Engineer: An arginine on a strand stands out at this site on an unannotated protein from an Actinomycetes bacterium. Our binder is an antibody Fv, numbered sequentially along each chain.

Target: MRRSVRAGLVAVSMSTVVIAGCGGSSGSDSGSTDGATPPDVVAKGDDALKFDQARYAATAGSVEIELVNSGSQPHSLLIEKVSGFKKLSVSGKGDIDRGTATLEPGTYTIYCDVVGHRGAGMEAKLIIS

Starting design: VH: QVQLVQSGAEVKKPGSSVKVSCKASGYTFTDYFINWVRQAPGQGLEWMGEILPKFGNTYYNEKFKAKATITADKSTSTAYMELSSLRSEDTAVYYCARTLDIKVPALAYWGQGTTVTVSS VL: DIQMTQSPSSLSASVGDRVTITCRASQDISNYLNWYQQKPGKAPKLLIYYADKLESGVPSRFSGSGSGTDFTFTISSLQPEDIATYFCQQFSSITLTFGGGTKVEIK

Predicted complex (target, then binder):
């Protein structure tokens, strides 16, 4: 299986290297998830409109972030005040999206921008050291 | 062995300010969030905000954002909270507390509390 | 903000009784809930985190359960030293909020 690299997964963008997983690509493009390097942050969104953790942590520099949908509601992941990060989006159960952000040390907020989800509490801290 | 020791009780007039300190020991000060929680007389607990001393970044409860300024001094392992423009309804006990770990916002270690009384 | 409604606001029980306190969230908070004990004149003490995980050194007569919006805290056999006010606290949102507290007294 491959997730479009339209952004992660499948993260992302990068490289893409992504793993295939499954081949077949396209000859391949796209990318996918490659299994060679696990993501630095894995956030799971659920039907309770929450990420699975209130806080995540990773090392500064190039941070690969994966969003997993553990429920049937659509979700997204943005990093507040980090406009260069293309938001991650998942729509159905089991969907995955990946992306990479270059982050300096600090504390960031990640959130979902699907209408009503952030107000329901779909946000978390991302601590980058 | 983790300890948080707060500054002593304060009696203040309306309109003044106060700065409460919270000196940490027994752990690496910069690696854990310090939170501030208030408790008005006979009332429950209200979370005011937090700081991660390593980076100095703060997060505030919007209710207290104009009232409180949270800081940390890494060289003395001390967190501070300054309350401005004090009013009688700011009379409360103010606690500092450290989280269980950087990722778990459960307040596992508490200072003894600082009573601030605002009276004319 | 996520509102936490705690009940009862106070209760009286005999030593050895089972005590149950409930906490209801205004929205689904999964299992992102902690319980604290505050004895008169003292700082709060963490008892339970993630709804049902007992903090180190906390006696096993204390337990918690629930997920979503409805949570329960139980003292299986009340002891004299358990006279305190108990608070729930959610951490599903970045702004932490506490329940109003339950004062537990001995008859």
């Amino acid at each position: 299986m491959r997730r479009s690299v339209r952004a992660g997964l499948v993260a992302v963008s990068m490289s893409t290297v992504v793993i295939a997983g499954c081949g077949g690509s396209s000859g391949s493009d796209s990318g996918s998830t490659d299994g060679a390097t696990p993501p630095d942050v894995v956030a799971k969104g659920d039907d309770a409109l929450k990420f699975d953790q209130a806080r995540y942590a990773a090392t500064a520099g190039s941070v690969e972030i994966e969003l997993v949908n553990s429920g049937s509601q659509p979700h997204s992941l943005l990093i507040e005040k980090v406009s260069g990060f293309k938001k991650l989006s998942v729509s159905g159960k089991g969907d995955i999206d990946r992306g990479t952000a270059t982050l300096e040390p600090g504390t960031y907020t990640i959130y979902c921008d699907v209408v009503g989800h952030r107000g329901a509490g779909m946000e978390a801290k991302l601590i980058i050291s | 062995q983790v300890q948080l020791v707060q500054s002593g009780a304060e009696v203040k007039k309306p309109g003044s300010s106060v700065k409460v300190s919270c000196k940490a020991s027994g752990y690496t000060f910069t690696d854990y969030f310090i939170n501030w929680v208030r408790q008005a007389p006979g009332q429950g607990l209200e979370w005011m905000g937090e700081i991660l001393p390593k980076f100095g970044n703060t997060y505030y409860n919007e209710k207290f954002k104009a009232k409180a300024t949270i800081t940390a001094d890494k060289s003395t392992s001390t967190a501070y909270m300054e309350l401005s423009s004090l009013r009688s309804e700011d009379t409360a006990v103010y606690y500092c507390a450290r989280t269980l770990d950087i990722k778990v916002p459960a307040l596992a270690y508490w200072g003894q509390g600082t009573t601030v009384t605002v009276s004319s | 903000d996520i509102q936490m409604t705690q009940s009862p606001s106070s209760l009286s029980a005999s030593v050895g009784d089972r005590v149950t306190i409930t906490c209801r969230a205004s929205q689904d908070i999964s299992n992102y809930l902690n319980w604290y004990q505050q004895k008169p004149g003292k700082a709060p003490k963490l008892l339970i985190y993630y709804a049902d995980k007992l903090e180190s050194g906390v006696p096993s007569r204390f337990s918690g359960s629930g997920s979503g919006t409805d949570f329960t805290f139980t003292i299986s056999s009340l002891q004299p030293e358990d006279i305190a006010t108990y608070f729930c606290q959610q951490f599903s949102s970045i702004t932490l909020t506490f329940g109003g507290g339950t004062k537990v007294e001995i008859k």

Analyst: That is target R55, initially met by heavy F33, E50 and P105. All structures and binding effects here are computed, reflecting how a model judges the interface rather than any measurement.

Engineer: What happens with heavy F33Y, N57D, T99D and P105N, spread across the heavy CDRs?

Analyst: Predicted affinity increases greatly, making this the working design. Heavy D99 forms a salt bridge with target R55, which the threonine only grazed, and heavy D57 adds one with target K125. Heavy Y33 and N105 stay against that arginine but give up target K125 and A54, respectively. Pairing acids with these basic residues probably helps, though no mutation is isolated.

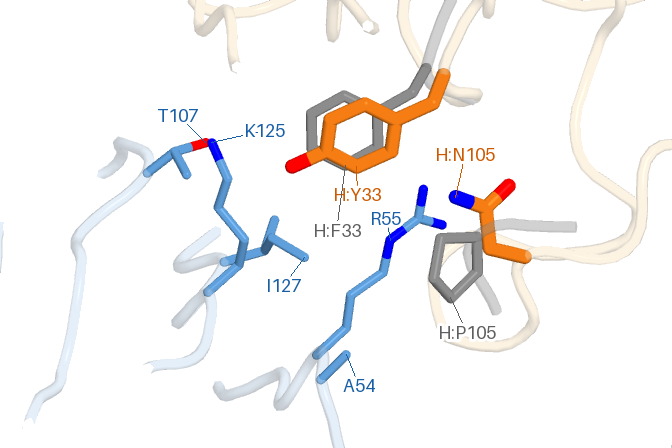
Heavy F33Y and P105N near target R55, K125 and I127, with old side chains gray, new ones orange and target residues blue. Here and below, any dashes link polar atoms that lie close in one sampled model; the text follows the consensus of the predictions, so the two can differ.

Engineer: And light S93A with I94P, in CDR-L3?

Analyst: That variant comes out far behind in the prediction. Light I94 lies along target E123, A124 and K125, whereas proline reaches only target A54. Light 93 remains marginal, so the shorter, rigid proline is the likelier cause.

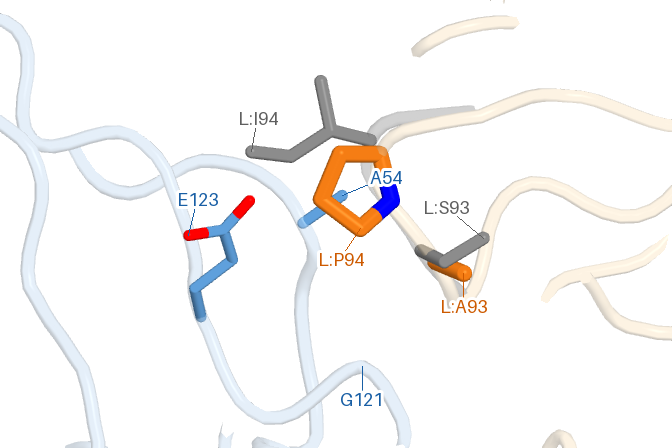
Light I94P and S93A near target A54, G121 and E123, with the old binder laid onto the new pose.

Engineer: How about heavy D57T in CDR-H2 with light I29L in CDR-L1?

Analyst: Predicted affinity decreases. The threonine hydrogen-bonds to target T107 but gives up the salt bridge to target K125, possibly a poor trade. Light 29 also loses its faint contact with target K50.

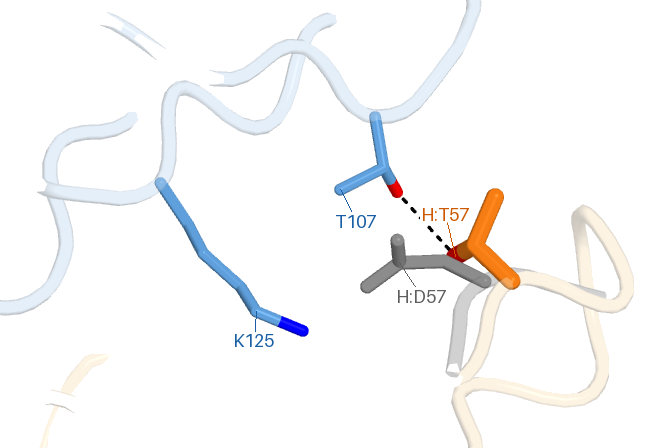
Heavy D57T beside target T107 and K125.

Engineer: What do light F91M and S93R do in CDR-L3?

Analyst: They come out ahead in the prediction and join the working design. Where serine only brushed target A54, light R93 hydrogen-bonds to the backbone of target A48 and A120 and rests against K50 and G121. A long donor plausibly suits those backbone carbonyls. Light M91 stays peripheral, and light S30 gains a hydrogen bond to target K50.

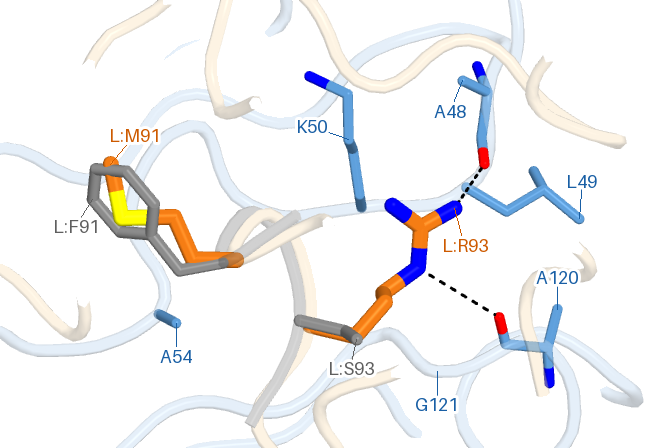
Light S93R and F91M near target A48, K50, A54, A120 and G121.

Engineer: What about heavy D57Y with N105L, the latter in CDR-H3?

Analyst: Predicted affinity decreases sharply, and the model finds no reliable binding arrangement. Tyrosine cannot keep the salt bridge to target K125, nor leucine the asparagine's hydrogen bond to target R55. Either loss may contribute.

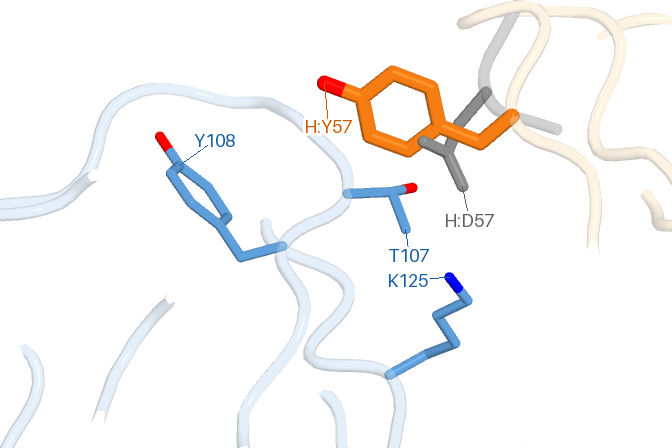
Heavy D57Y near target T107, Y108 and K125.

Engineer: Suppose we take heavy L52R in CDR-H2 and I102D in CDR-H3.

Analyst: The pair falls far behind in the prediction, with its placement uncertain. Heavy I102 sits against target I127, and heavy L52 lies just within reach of it. Charges may be unwelcome around that hydrophobic side chain.

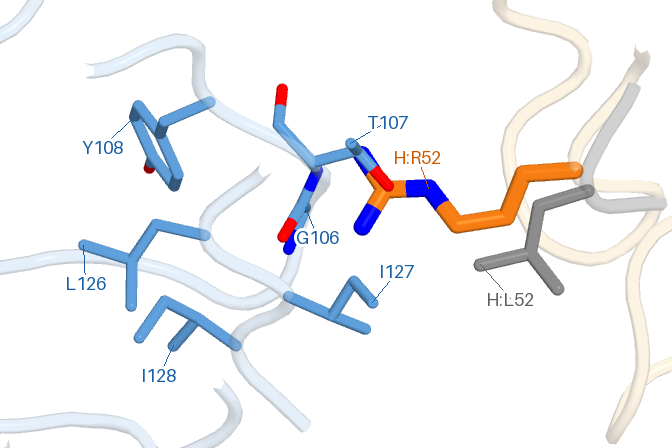
Heavy L52R near target T107 and I127, with the variant laid onto the earlier design's pose.

Engineer: And heavy L52S, F55Y and Y59R in CDR-H2, plus light Y32I in CDR-L1?

Analyst: Predicted affinity drops steeply, and no dependable pose emerges. In the working design, heavy F55 covers target P105 and G106, heavy Y59 meets target E123 and K125, and light Y32 hydrogen-bonds to the backbone of target D52. All are altered along with the marginal heavy L52, so the cause is unresolved.

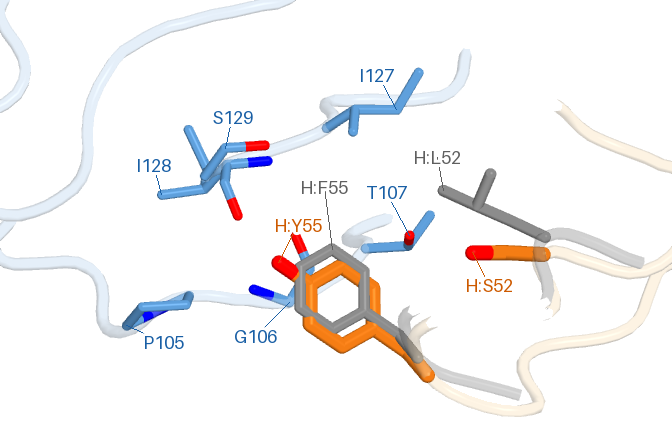
Heavy F55Y and L52S near target P105, G106, T107 and I127, with the variant laid onto the earlier design's pose.

Engineer: What comes of heavy D57E with light S30E, in CDR-L1?

Analyst: Predicted affinity is essentially unchanged, so the working design stays. Heavy E57 keeps target T107 but loses the salt bridge to K125. Light E30 turns a hydrogen bond with target K50 into a salt bridge, though near the like charge of target D46. Gains and losses may cancel.

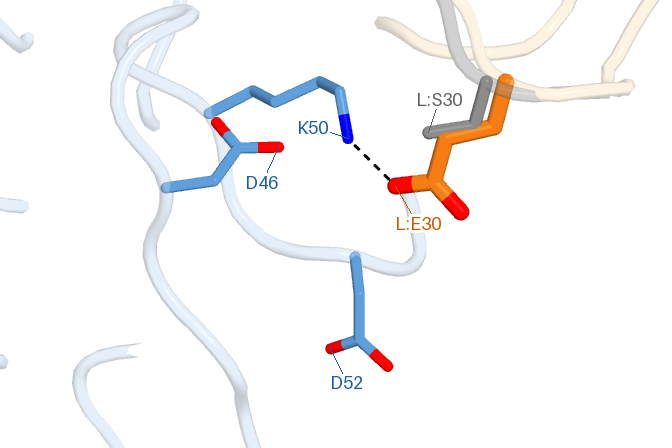
Light S30E among target D46, K50 and D52.

Engineer: How do heavy Y33D, in CDR-H1, and light I94R fare?

Analyst: They land far behind in the prediction. Heavy D33 forms salt bridges with target R55 and K125, and light R94 with target E123. But the ring's contact with target I127 disappears, and heavy D57 and Y59 lose their hold on target K125. New charge pairs apparently cannot replace the earlier fit.

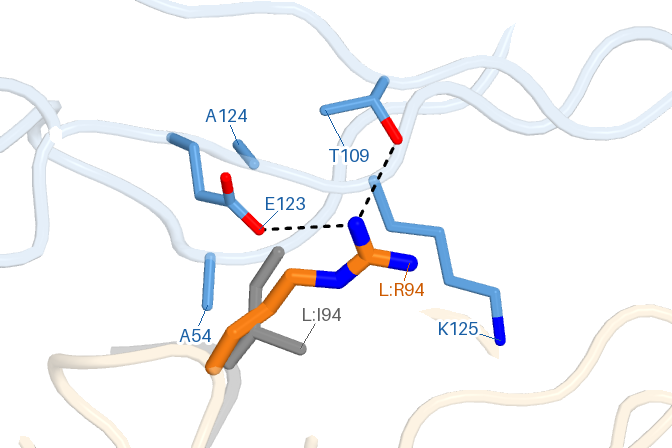
Light I94R near target T109, E123, A124 and K125.

Engineer: And heavy T58G in CDR-H2 with light S92R in CDR-L3?

Analyst: Predicted affinity decreases heavily, and the model cannot settle on a pose. Heavy T58 only skims target K125, and light S92 target K50 and A54, so lost contacts explain little. Glycine might loosen its loop, or arginine crowd the interface.

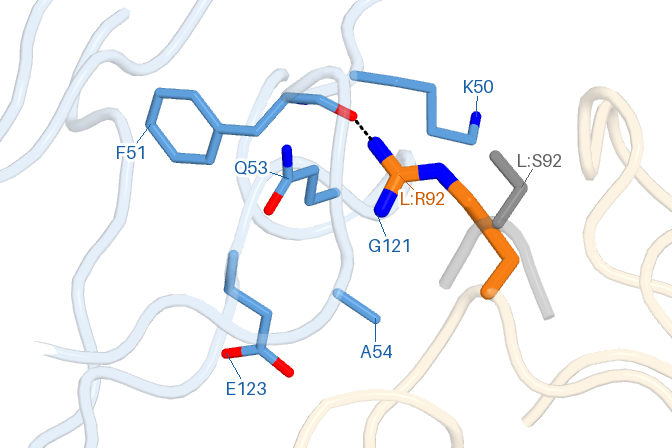
Light S92R near target K50, Q53 and A54.

Engineer: What about heavy D57A and T58S with light D28N and I29T?

Analyst: This variant comes out far behind in the prediction. Alanine keeps target T107 but cannot pair with K125, heavy S58 loses its slight contact, and heavy N105 no longer hydrogen-bonds to target R55. In CDR-L1, light N28 adds contact with target K50 while T29 stays marginal. Losing the heavy-chain acid is one plausible cause.

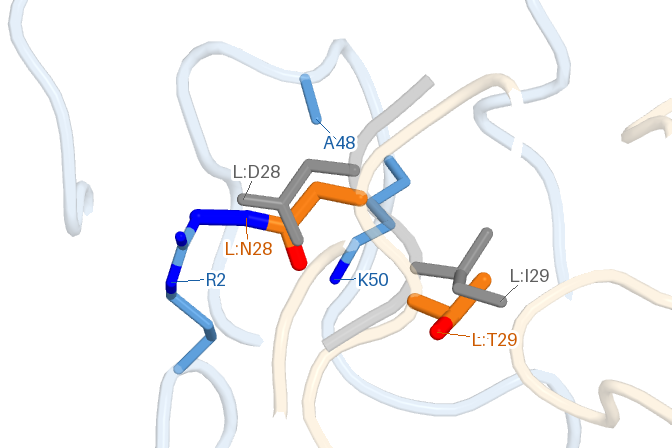
Light D28N and I29T near target A48 and K50.

Engineer: Then heavy Y59F, D99Q and N105S with light R93S?

Analyst: The prediction shows a large decrease in affinity. Heavy Q99 loses the salt bridge to target R55, although heavy S105 still hydrogen-bonds there. Heavy F59 lacks the hydroxyl that met target E123, and light S93 cannot reach the backbone of target A48 and A120. Both the heavy and light losses may matter.

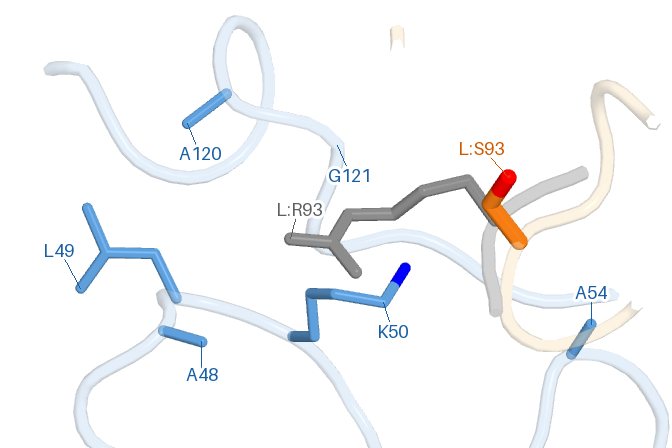
Light R93S near target A48, K50, A54 and A120.

Engineer: What if light R93S accompanies heavy L52A?

Analyst: That also finishes far behind in the prediction. The arginine's backbone hydrogen bonds vanish, and heavy A52 no longer reaches target I127. The binder shifts, breaking the links from heavy D57 to target K125 and light S30 to target K50. This fits a useful role for light R93, without isolating it.

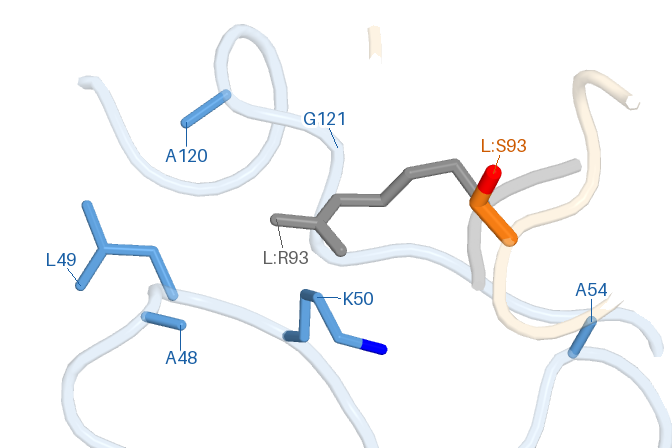
Light R93S with target A48, K50, A120 and G121.

Engineer: And heavy Y59L with light S30D?

Analyst: Predicted affinity increases, and both mutations enter the working design. Light D30 replaces serine's hydrogen bond to target K50 with a salt bridge, despite target D46 nearby. Heavy L59 stays against target K125 without tyrosine's hydrogen bond to E123. Hydrogen bonds from heavy N105 to target R55 and light R93 to target A48 also go, as does light I94's contact with target K125. The new charge pair may outweigh these losses.

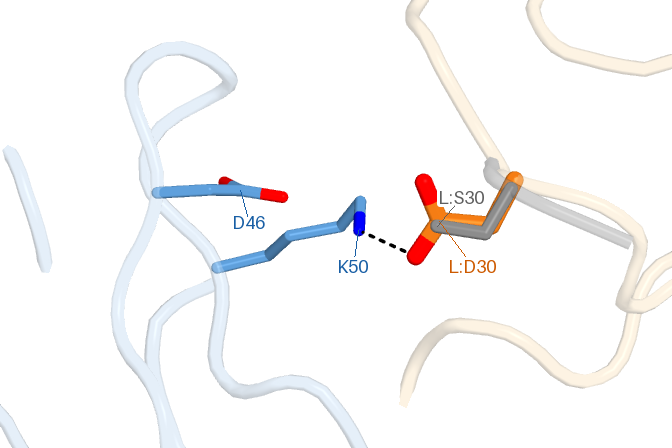
Light S30D beside target D46 and K50.

Engineer: What about heavy F55Q with N105W?

Analyst: The prediction puts it far behind, without a trustworthy pose. Glutamine removes the ring lying over target P105 and G106, and tryptophan puts bulk where asparagine meets target R55. Either could disrupt the fit.

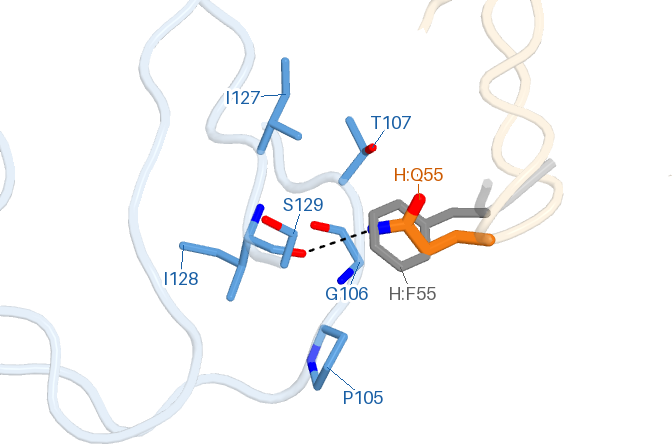
Heavy F55Q near target P105, G106 and T107.

Engineer: Which design is best overall?

Analyst: The one carrying heavy F33Y, N57D, Y59L, T99D and P105N with light S30D, F91M and S93R. It comes out far ahead of the start in the prediction, with a confidently modelled interface.

Final design: VH: QVQLVQSGAEVKKPGSSVKVSCKASGYTFTDYYINWVRQAPGQGLEWMGEILPKFGDTLYNEKFKAKATITADKSTSTAYMELSSLRSEDTAVYYCARDLDIKVNALAYWGQGTTVTVSS VL: DIQMTQSPSSLSASVGDRVTITCRASQDIDNYLNWYQQKPGKAPKLLIYYADKLESGVPSRFSGSGSGTDFTFTISSLQPEDIATYFCQQMSRITLTFGGGTKVEIK

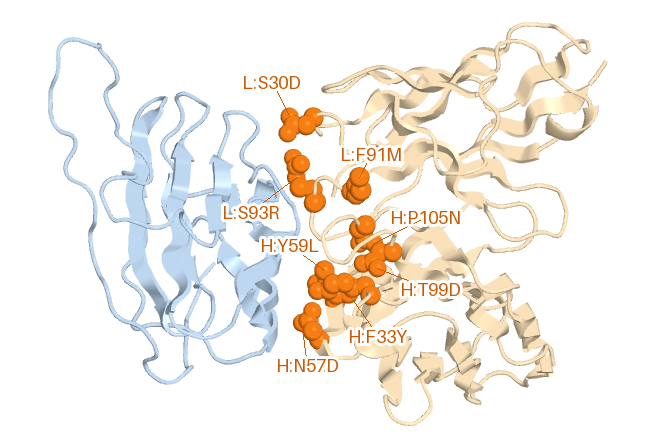
The whole final complex, with the target pale blue, the binder pale orange and side chains that differ from the start as orange spheres.

Engineer: So what does this target want from a binder?

Analyst: The predictions favor acids facing its basic residues: heavy E50 and D99 at target R55, heavy D57 at target K125, and light D30 at target K50. They also favor hydrophobic or aromatic contact, with heavy Y33 and I102 on target I127, heavy F55 on target P105, heavy L59 on target K125, light Y32 on target D52 and light I94 on target E123 and A124. Light 93 seems to suit a long arginine reaching target K50 and G121.

The predictions argue against charges around target I127, bulky hydrophobic residues at heavy 105, removing the acid at heavy 57, proline or arginine at light 94, and arginine at light 92. Since mutations always come in groups here, each preference is an inference.